Designing a minibinder against Replication factor A protein 3

The binder covered a largely hydrophobic helical face of Replication factor A protein 3 from Heliocybe sulcata, along with neighboring strands and loops that carried several charged side chains. All structures and binding outcomes described here were predicted by computation, and none was measured in an experiment.

Target sequence: MDFVPGAEHAPPMPLMAPPGVRPHVNAHHLDMYIGKPVTLTGEILTVEGTTVWALTPDKVEVTIHLRLLKEKPPIRSRCIEFHAVVINKATLDAWNYMDFGYTSDKDVAEFMGNALFLADMCQDPRFKGSVL

Starting minibinder, 94 residues: DDDRELIEFAERLIEMYERLMRMNDRFDDDDDEEAKEKAEIVAEAFEELADFLRDIDDFDGDLDDDEERRLEELMGVALGQILRFKNWLSRRRR

A model of the two together, with the target as the first chain:
Amino acid sequence: MDFVPGAEHAPPMPLMAPPGVRPHVNAHHLDMYIGKPVTLTGEILTVEGTTVWALTPDKVEVTIHLRLLKEKPPIRSRCIEFHAVVINKATLDAWNYMDFGYTSDKDVAEFMGNALFLADMCQDPRFKGSVL
Amino acid sequence: DDDRELIEFAERLIEMYERLMRMNDRFDDDDDEEAKEKAEIVAEAFEELADFLRDIDDFDGDLDDDEERRLEELMGVALGQILRFKNWLSRRRR
Repeated sequence: MDFVPGAEHAPPMPLMAPPGVRPHVNAHHLDMYIGKPVTLTGEILTVEGTTVWALTPDKVEVTIHLRLLKEKPPIRSRCIEFHAVVINKATLDAWNYMDFGYTSDKDVAEFMGNALFLADMCQDPRFKGSVL
Repeated sequence: DDDRELIEFAERLIEMYERLMRMNDRFDDDDDEEAKEKAEIVAEAFEELADFLRDIDDFDGDLDDDEERRLEELMGVALGQILRFKNWLSRRRR
């Protein structure tokens, strides 16, 4: 299995994390990662079926298609760390996510702020070598 | 001030680490030796970073070149370890 773009890969190996590097990104990094796996954090705006609309740490609305077949995602938190392939600068196909259970305004704001910082640090030339 | 910015980045990285460890109660579980081992590896990197920040005693933004280089090195190691830890954690998510 590889991370060729497109959730059209029916079960591409959802039980195993891909072995390649999955960088943390913000929305403004997405153009550089089209077709590639990333970690993107989002504050949940709405969930409809297997589609999630989320606000990124850098305040861009994105659409995330979950590849969990035939199921509503069991999302408890107001913010989620998505593991996804980038389709375009506004759309991703996620195969996994982490739900940390954050619901208070303070915790969500802090989590999203940390996500913004972490992604920017990961992309900073001073630290890119450490992320591999 | 660039040195102040770098120190603030390091402090922010430490805060993020501390929050991650607090929200993950499973690392207090004495029965999960693998989780304790992984958490200790990360903790060692952040402890060294924190010790360095305290030792330079120079938070007014006057780092010499060697200190700046060392701080960046410690930050990079800590970043790498926290990212590997988060990846490990995501693989064992229930």

The binder met this surface with its first and third helices. On helix 1, F9, R12, L13 and M16 lay along the target helix bearing N114, F117, L118 and M121. Helix 3 ran from target F127, past C122 and V131, to the strand residue M98. Each candidate carried one swap in the binder and was compared with the reference, meaning the best design up to that point.

L83A shortened a helix 3 leucine that rested against target H24, C122 and V131. The swap was predicted to destabilize the complex and was dropped. Alanine only grazed H24, and binder L13 and M75 lost touch with target M121. A methyl group was probably too small to fill the space the leucine had occupied.

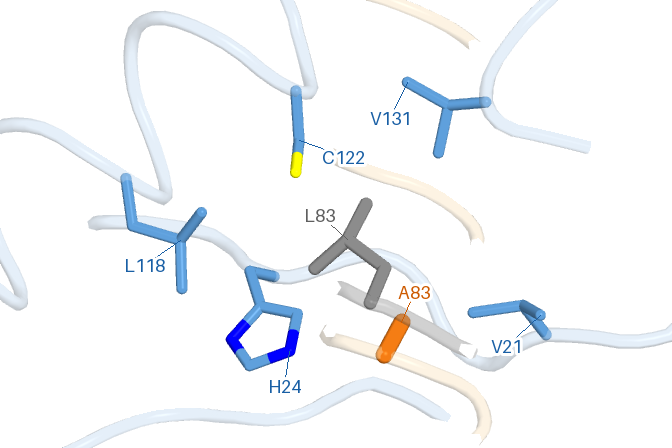
L83A is shown with target V21, H24, L118, C122 and V131, with the old side chain in gray, the new one in orange and target residues in blue. Here and below, any dashes link polar atoms that lie close in one sampled model; the discussion ignores those that don't recur across predictions.

E72L replaced a helix 3 glutamate that brushed the target loop residues R126 and F127. Predicted binding stayed about the same, so the glutamate remained. Leucine packed against both loop residues, but binder G76 lost its backbone hydrogen bond to target S130, and binder L89 left target M98. The gains and losses may have cancelled.

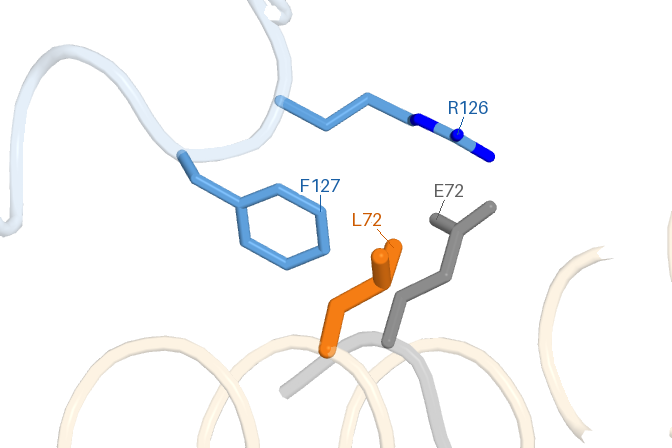
E72L is shown beside target R126 and F127.

E72R reversed the charge of the same glutamate at the edge of target R126 and F127. This candidate was a poorer predicted binder and was set aside. The arginine hydrogen-bonded to the backbone of R126, while packing was lost elsewhere, including that of binder M75 on target M121. Placing a positive charge near a target arginine may have cost more than the new bond returned.

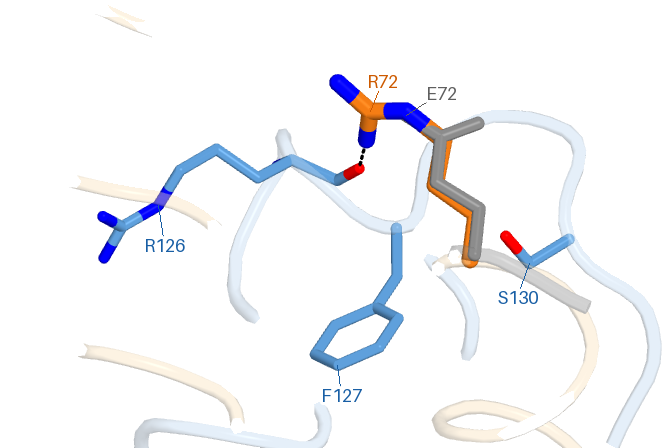
E72R is shown near target R126, F127 and S130, with the old binder laid onto the new pose.

R84E reversed another charge on helix 3, at an arginine in faint contact with target S130. It was expected neither to help nor to hurt and was not kept. Glutamate just reached target L132. On helix 1, binder R26 gained a salt bridge to target D107 as binder R19 lost its own to target E110. Position 84 seemed too peripheral for its charge to matter much.

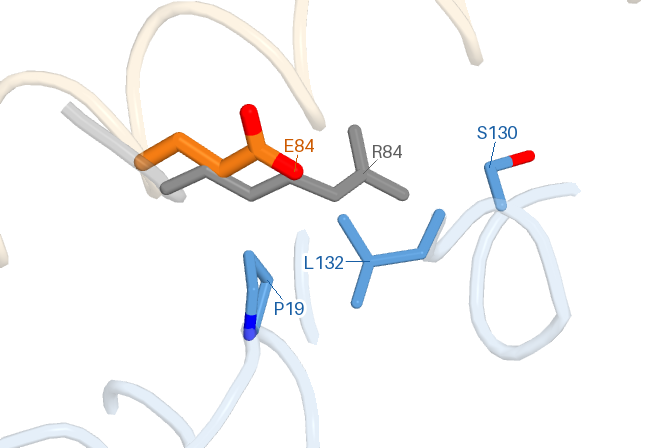
R84E is shown with target P19, S130 and L132.

L89V trimmed a leucine near the end of helix 3 that leaned on target M98. The swap was predicted to stabilize the complex, and this candidate became the reference. Valine only skimmed target M98 and F100. Meanwhile binder M16 gained contact with target F117, and binder M23 traded target F100 for D107 and E110. The smaller side chain may have let helix 1 settle differently, although its own contacts did not explain the gain.

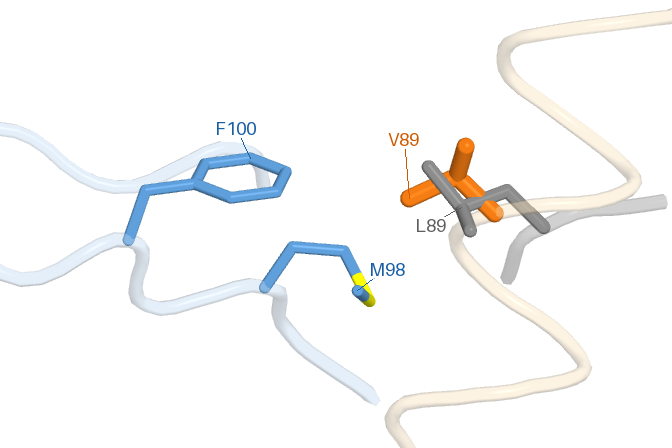
L89V is shown next to target M98 and F100.

M75L exchanged a helix 3 methionine lying against target M121 and F127 for a branched residue of similar size. It was expected to hurt, and methionine stayed. Leucine held F127 but lost M121, and the binder shifted, parting its L13 from target F117. Methionine's longer, flexible chain may have fitted this spot more easily.

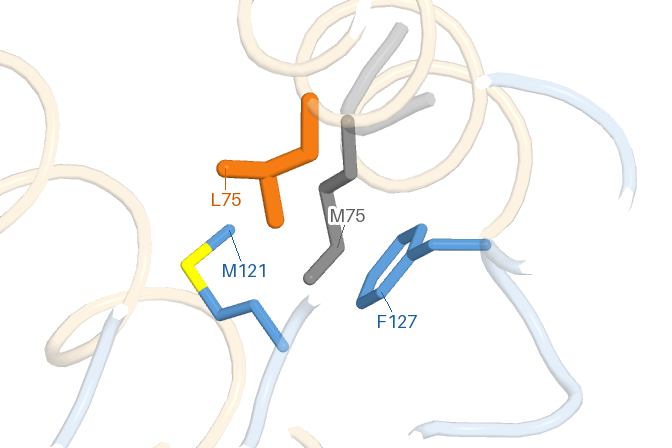
M75L is shown with target M121 and F127.

R19F put an aromatic ring on helix 1, replacing an arginine that in the current reference only grazed target N114. The result was a better predicted binder, so the reference now carried L89V+R19F. Phenylalanine packed against target E110 and F111, and binder R12 gained hydrogen bonds to target N114 and the backbone of G113. The ring probably covered nonpolar surface that the flexible arginine had left unused, and it may have steadied the helix against the target.

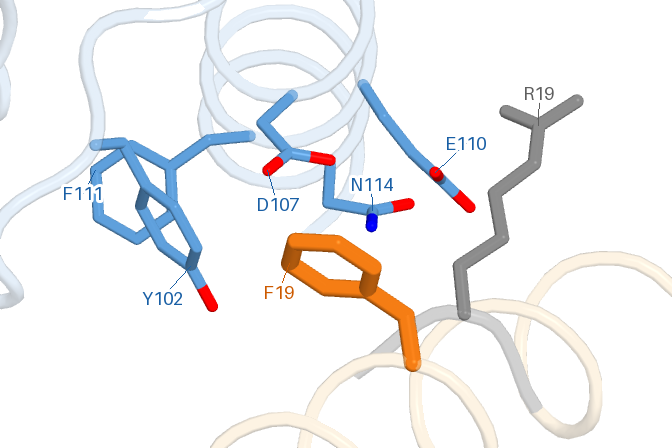
R19F is shown among target Y102, D107, E110, F111 and N114.

R12K kept the positive charge of the helix 1 arginine that bonded to target G113 and N114 and lay against F117. The swap was predicted to destabilize the complex and was discarded. Lysine retained the F117 contact but lost the hydrogen bonds. With no other contacts changing, this suggested that the position depended on the reach and bonding geometry of arginine's guanidinium group, which charge alone could not replace.

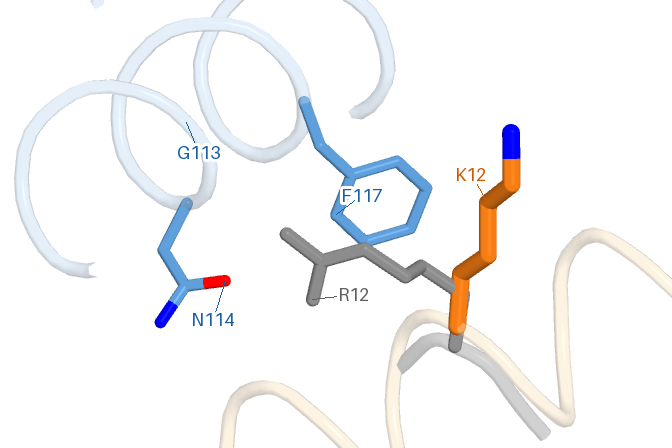
R12K is shown with target G113, N114 and F117.

M75S placed a small polar residue where methionine spanned target M121 and F127. This candidate was a far poorer predicted binder and went no further. Serine touched only F127, and farther along helix 3, L83 lost target V21 and K86 lost target L118. Removing so much nonpolar bulk probably left a hydrophobic patch poorly covered.

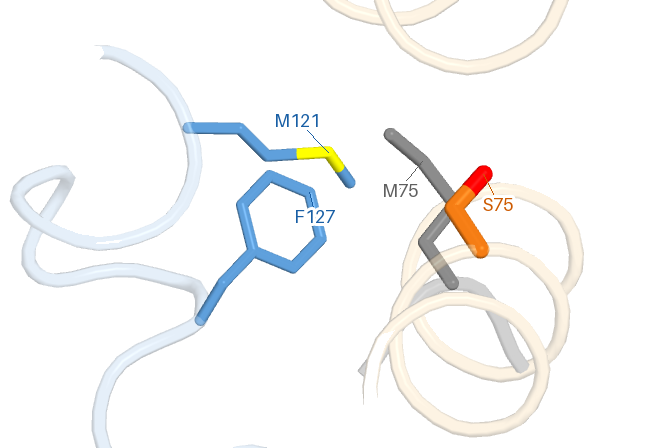
M75S is shown beside target M121 and F127.

M75L was then tried on the reference containing F19, where the methionine still touched target M121 and F127. Again it was expected to hurt and was not adopted. This time leucine kept both partners, so losing M121 could not be the whole explanation. Binder F9, M16 and E72 lost their packing on target M121, F117 and F127, respectively, which suggested that the branched shape disturbed the surrounding fit.

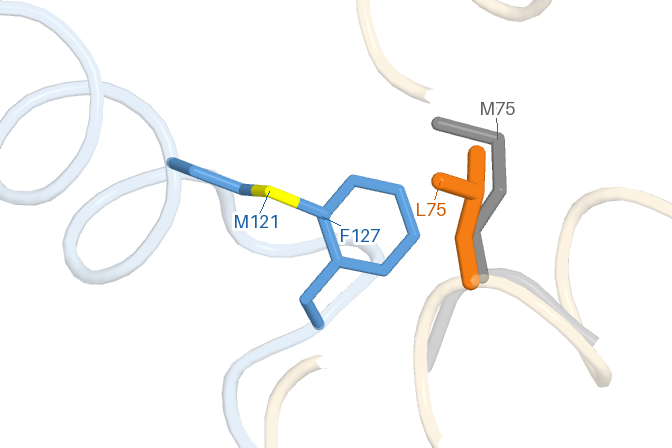
M75L is shown against target M121 and F127.

G76A added a methyl group to a helix 3 glycine that lightly touched target F127 and S130. The predicted stability of the complex hardly moved, and glycine was retained. Alanine made the same marginal contacts. It generally favors helices more than glycine does, but here it apparently found little extra surface to cover.

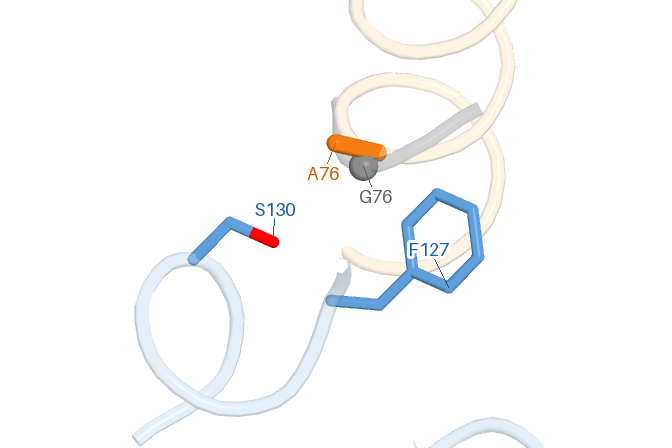
G76A is shown near target F127 and S130.

L6H introduced a polar ring early in helix 1, where leucine sat at the fringe of target R126 and F127. The candidate was neither a better nor a poorer predicted binder, and the reference stood. Histidine hydrogen-bonded to R126, and binder E72 formed a salt bridge with the same residue. Binder M75 and L83, however, lost target M121 and V21, respectively. Polar bonds at an interface edge compete with water, so they may only have offset the lost packing.

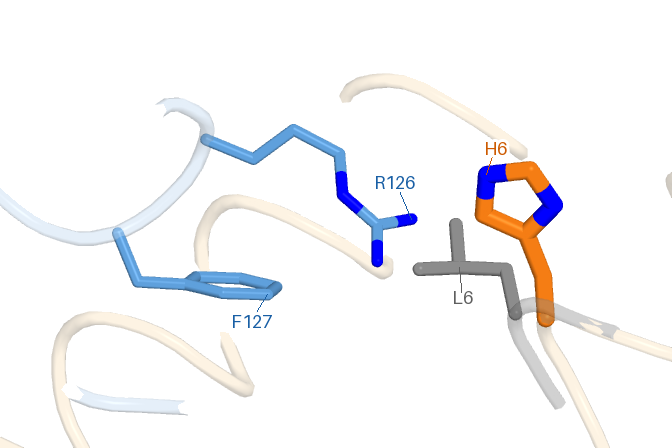
L6H is shown with target R126 and F127.

L79A cut back a helix 3 leucine nestled among target M121, C122 and V131. It was predicted to destabilize the complex, so leucine stayed. Alanine reached only M121. New contacts elsewhere, including a hydrogen bond from binder R84 to the backbone of target L132, apparently could not make up for a gap in the hydrophobic center.

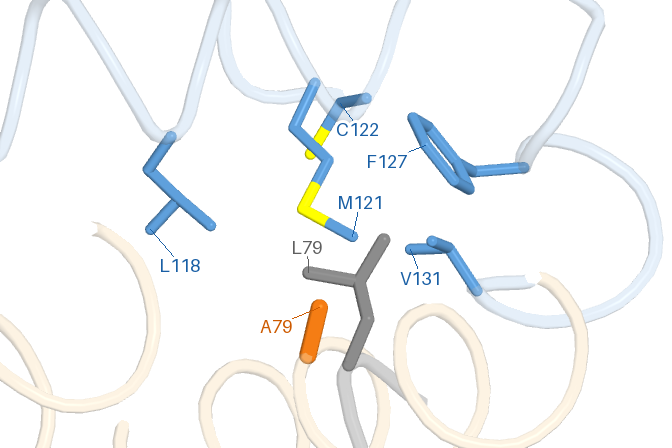
L79A is shown among target L118, M121, C122, F127 and V131.

E72Q removed the charge from a glutamate that, in this reference, packed against target R126 and F127. It was expected to make little difference and was not carried forward. Glutamine touched both residues more lightly. Taken with the leucine and arginine candidates, this suggested that position 72 did not need a negative charge but was ill suited to a long, positive side chain.

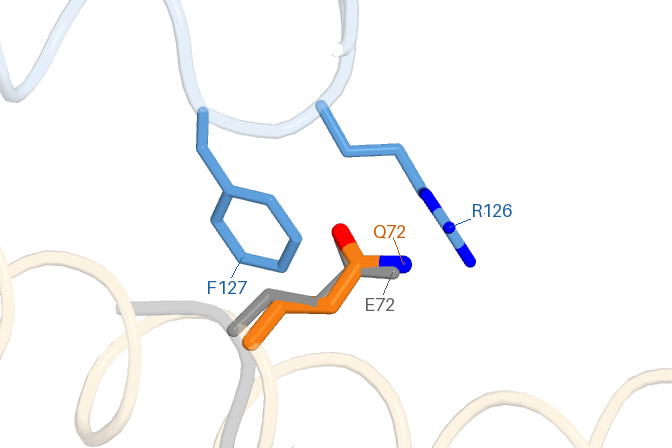
E72Q is shown next to target R126 and F127.

M16V shortened a helix 1 methionine in contact with target N114, F117 and L118. Predicted binding was about level, and the reference was unchanged. Valine kept N114 and F117 but no longer reached L118. That contact seemed dispensable, perhaps because binder L83 and K86 also covered L118.

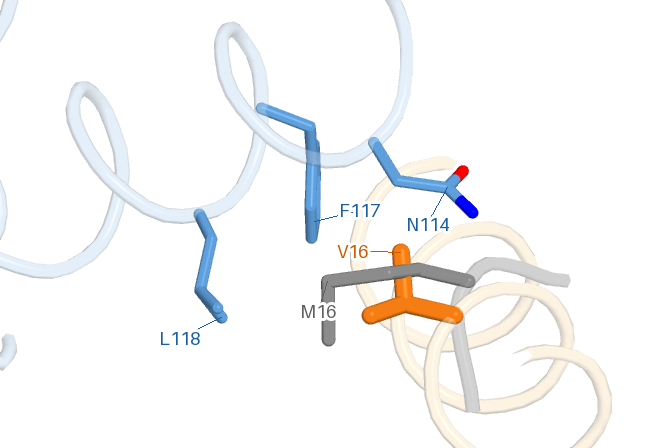
M16V is shown with target N114, F117 and L118.

R12V put a short hydrophobic residue in place of the arginine that hydrogen-bonded to target G113 and N114 and rested on F117. The swap was expected to hurt greatly and was rejected. Valine still touched F117 but could not supply the hydrogen bonds, and binder M16 and E72 lost target F117 and F127, respectively. As with lysine, the missing bonds were the likely cause, and valine's short reach and weak preference for helices may have added to the cost.

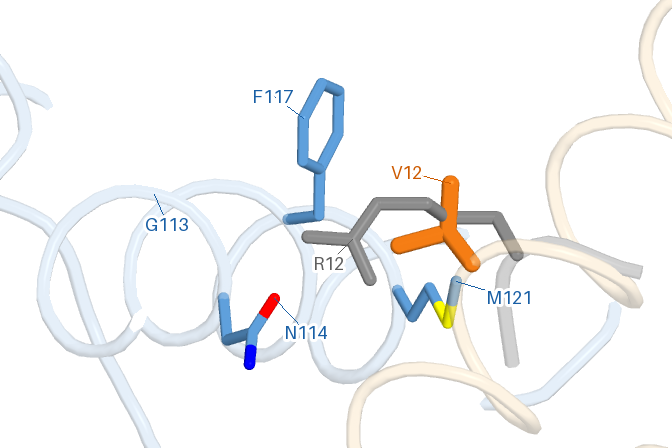
R12V is shown with target G113, N114, F117 and M121.

The best design overall carried L89V+R19F. It was a far better predicted binder than the starting design, and its interface was modelled with confidence.

Final sequence: DDDRELIEFAERLIEMYEFLMRMNDRFDDDDDEEAKEKAEIVAEAFEELADFLRDIDDFDGDLDDDEERRLEELMGVALGQILRFKNWVSRRRR

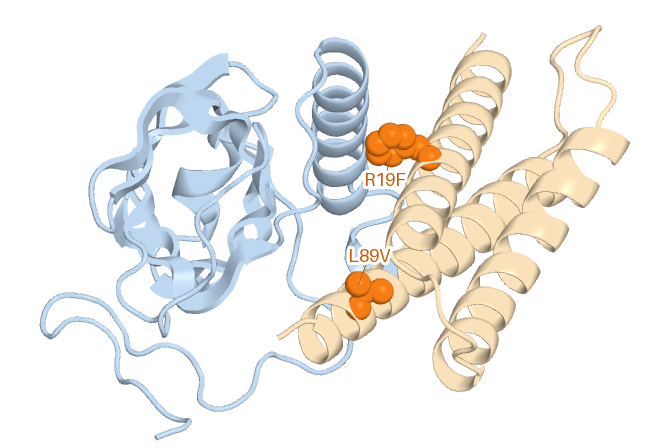
The whole final complex is shown with the target in pale blue, the binder in pale orange and the side chains changed by L89V+R19F as orange spheres.

The predictions favored a binder whose helix 3 filled the target's hydrophobic center with sizable nonpolar side chains: M75 against target M121 and F127, L79 against M121, C122 and V131, and L83 against H24, C122 and V131. On helix 1 they favored arginine at position 12, bonding to target G113 and N114, and phenylalanine at 19, lying on target E110 and F111. Valine was preferred to leucine at binder position 89, for reasons that remained unclear. Binder F9 and L13 covered target F117 and M121, and binder K86 paired with target E81, but no swap tested those positions.

Binder positions 6, 16, 76 and 84 tolerated the swaps tried without predicted gain, as did 72 when the replacement was neutral. The changes to avoid, according to the predictions, were shrinking the side chains at 75, 79 or 83, putting leucine at 75 or arginine at 72, and giving up the hydrogen bonds of R12, even for a residue of the same charge.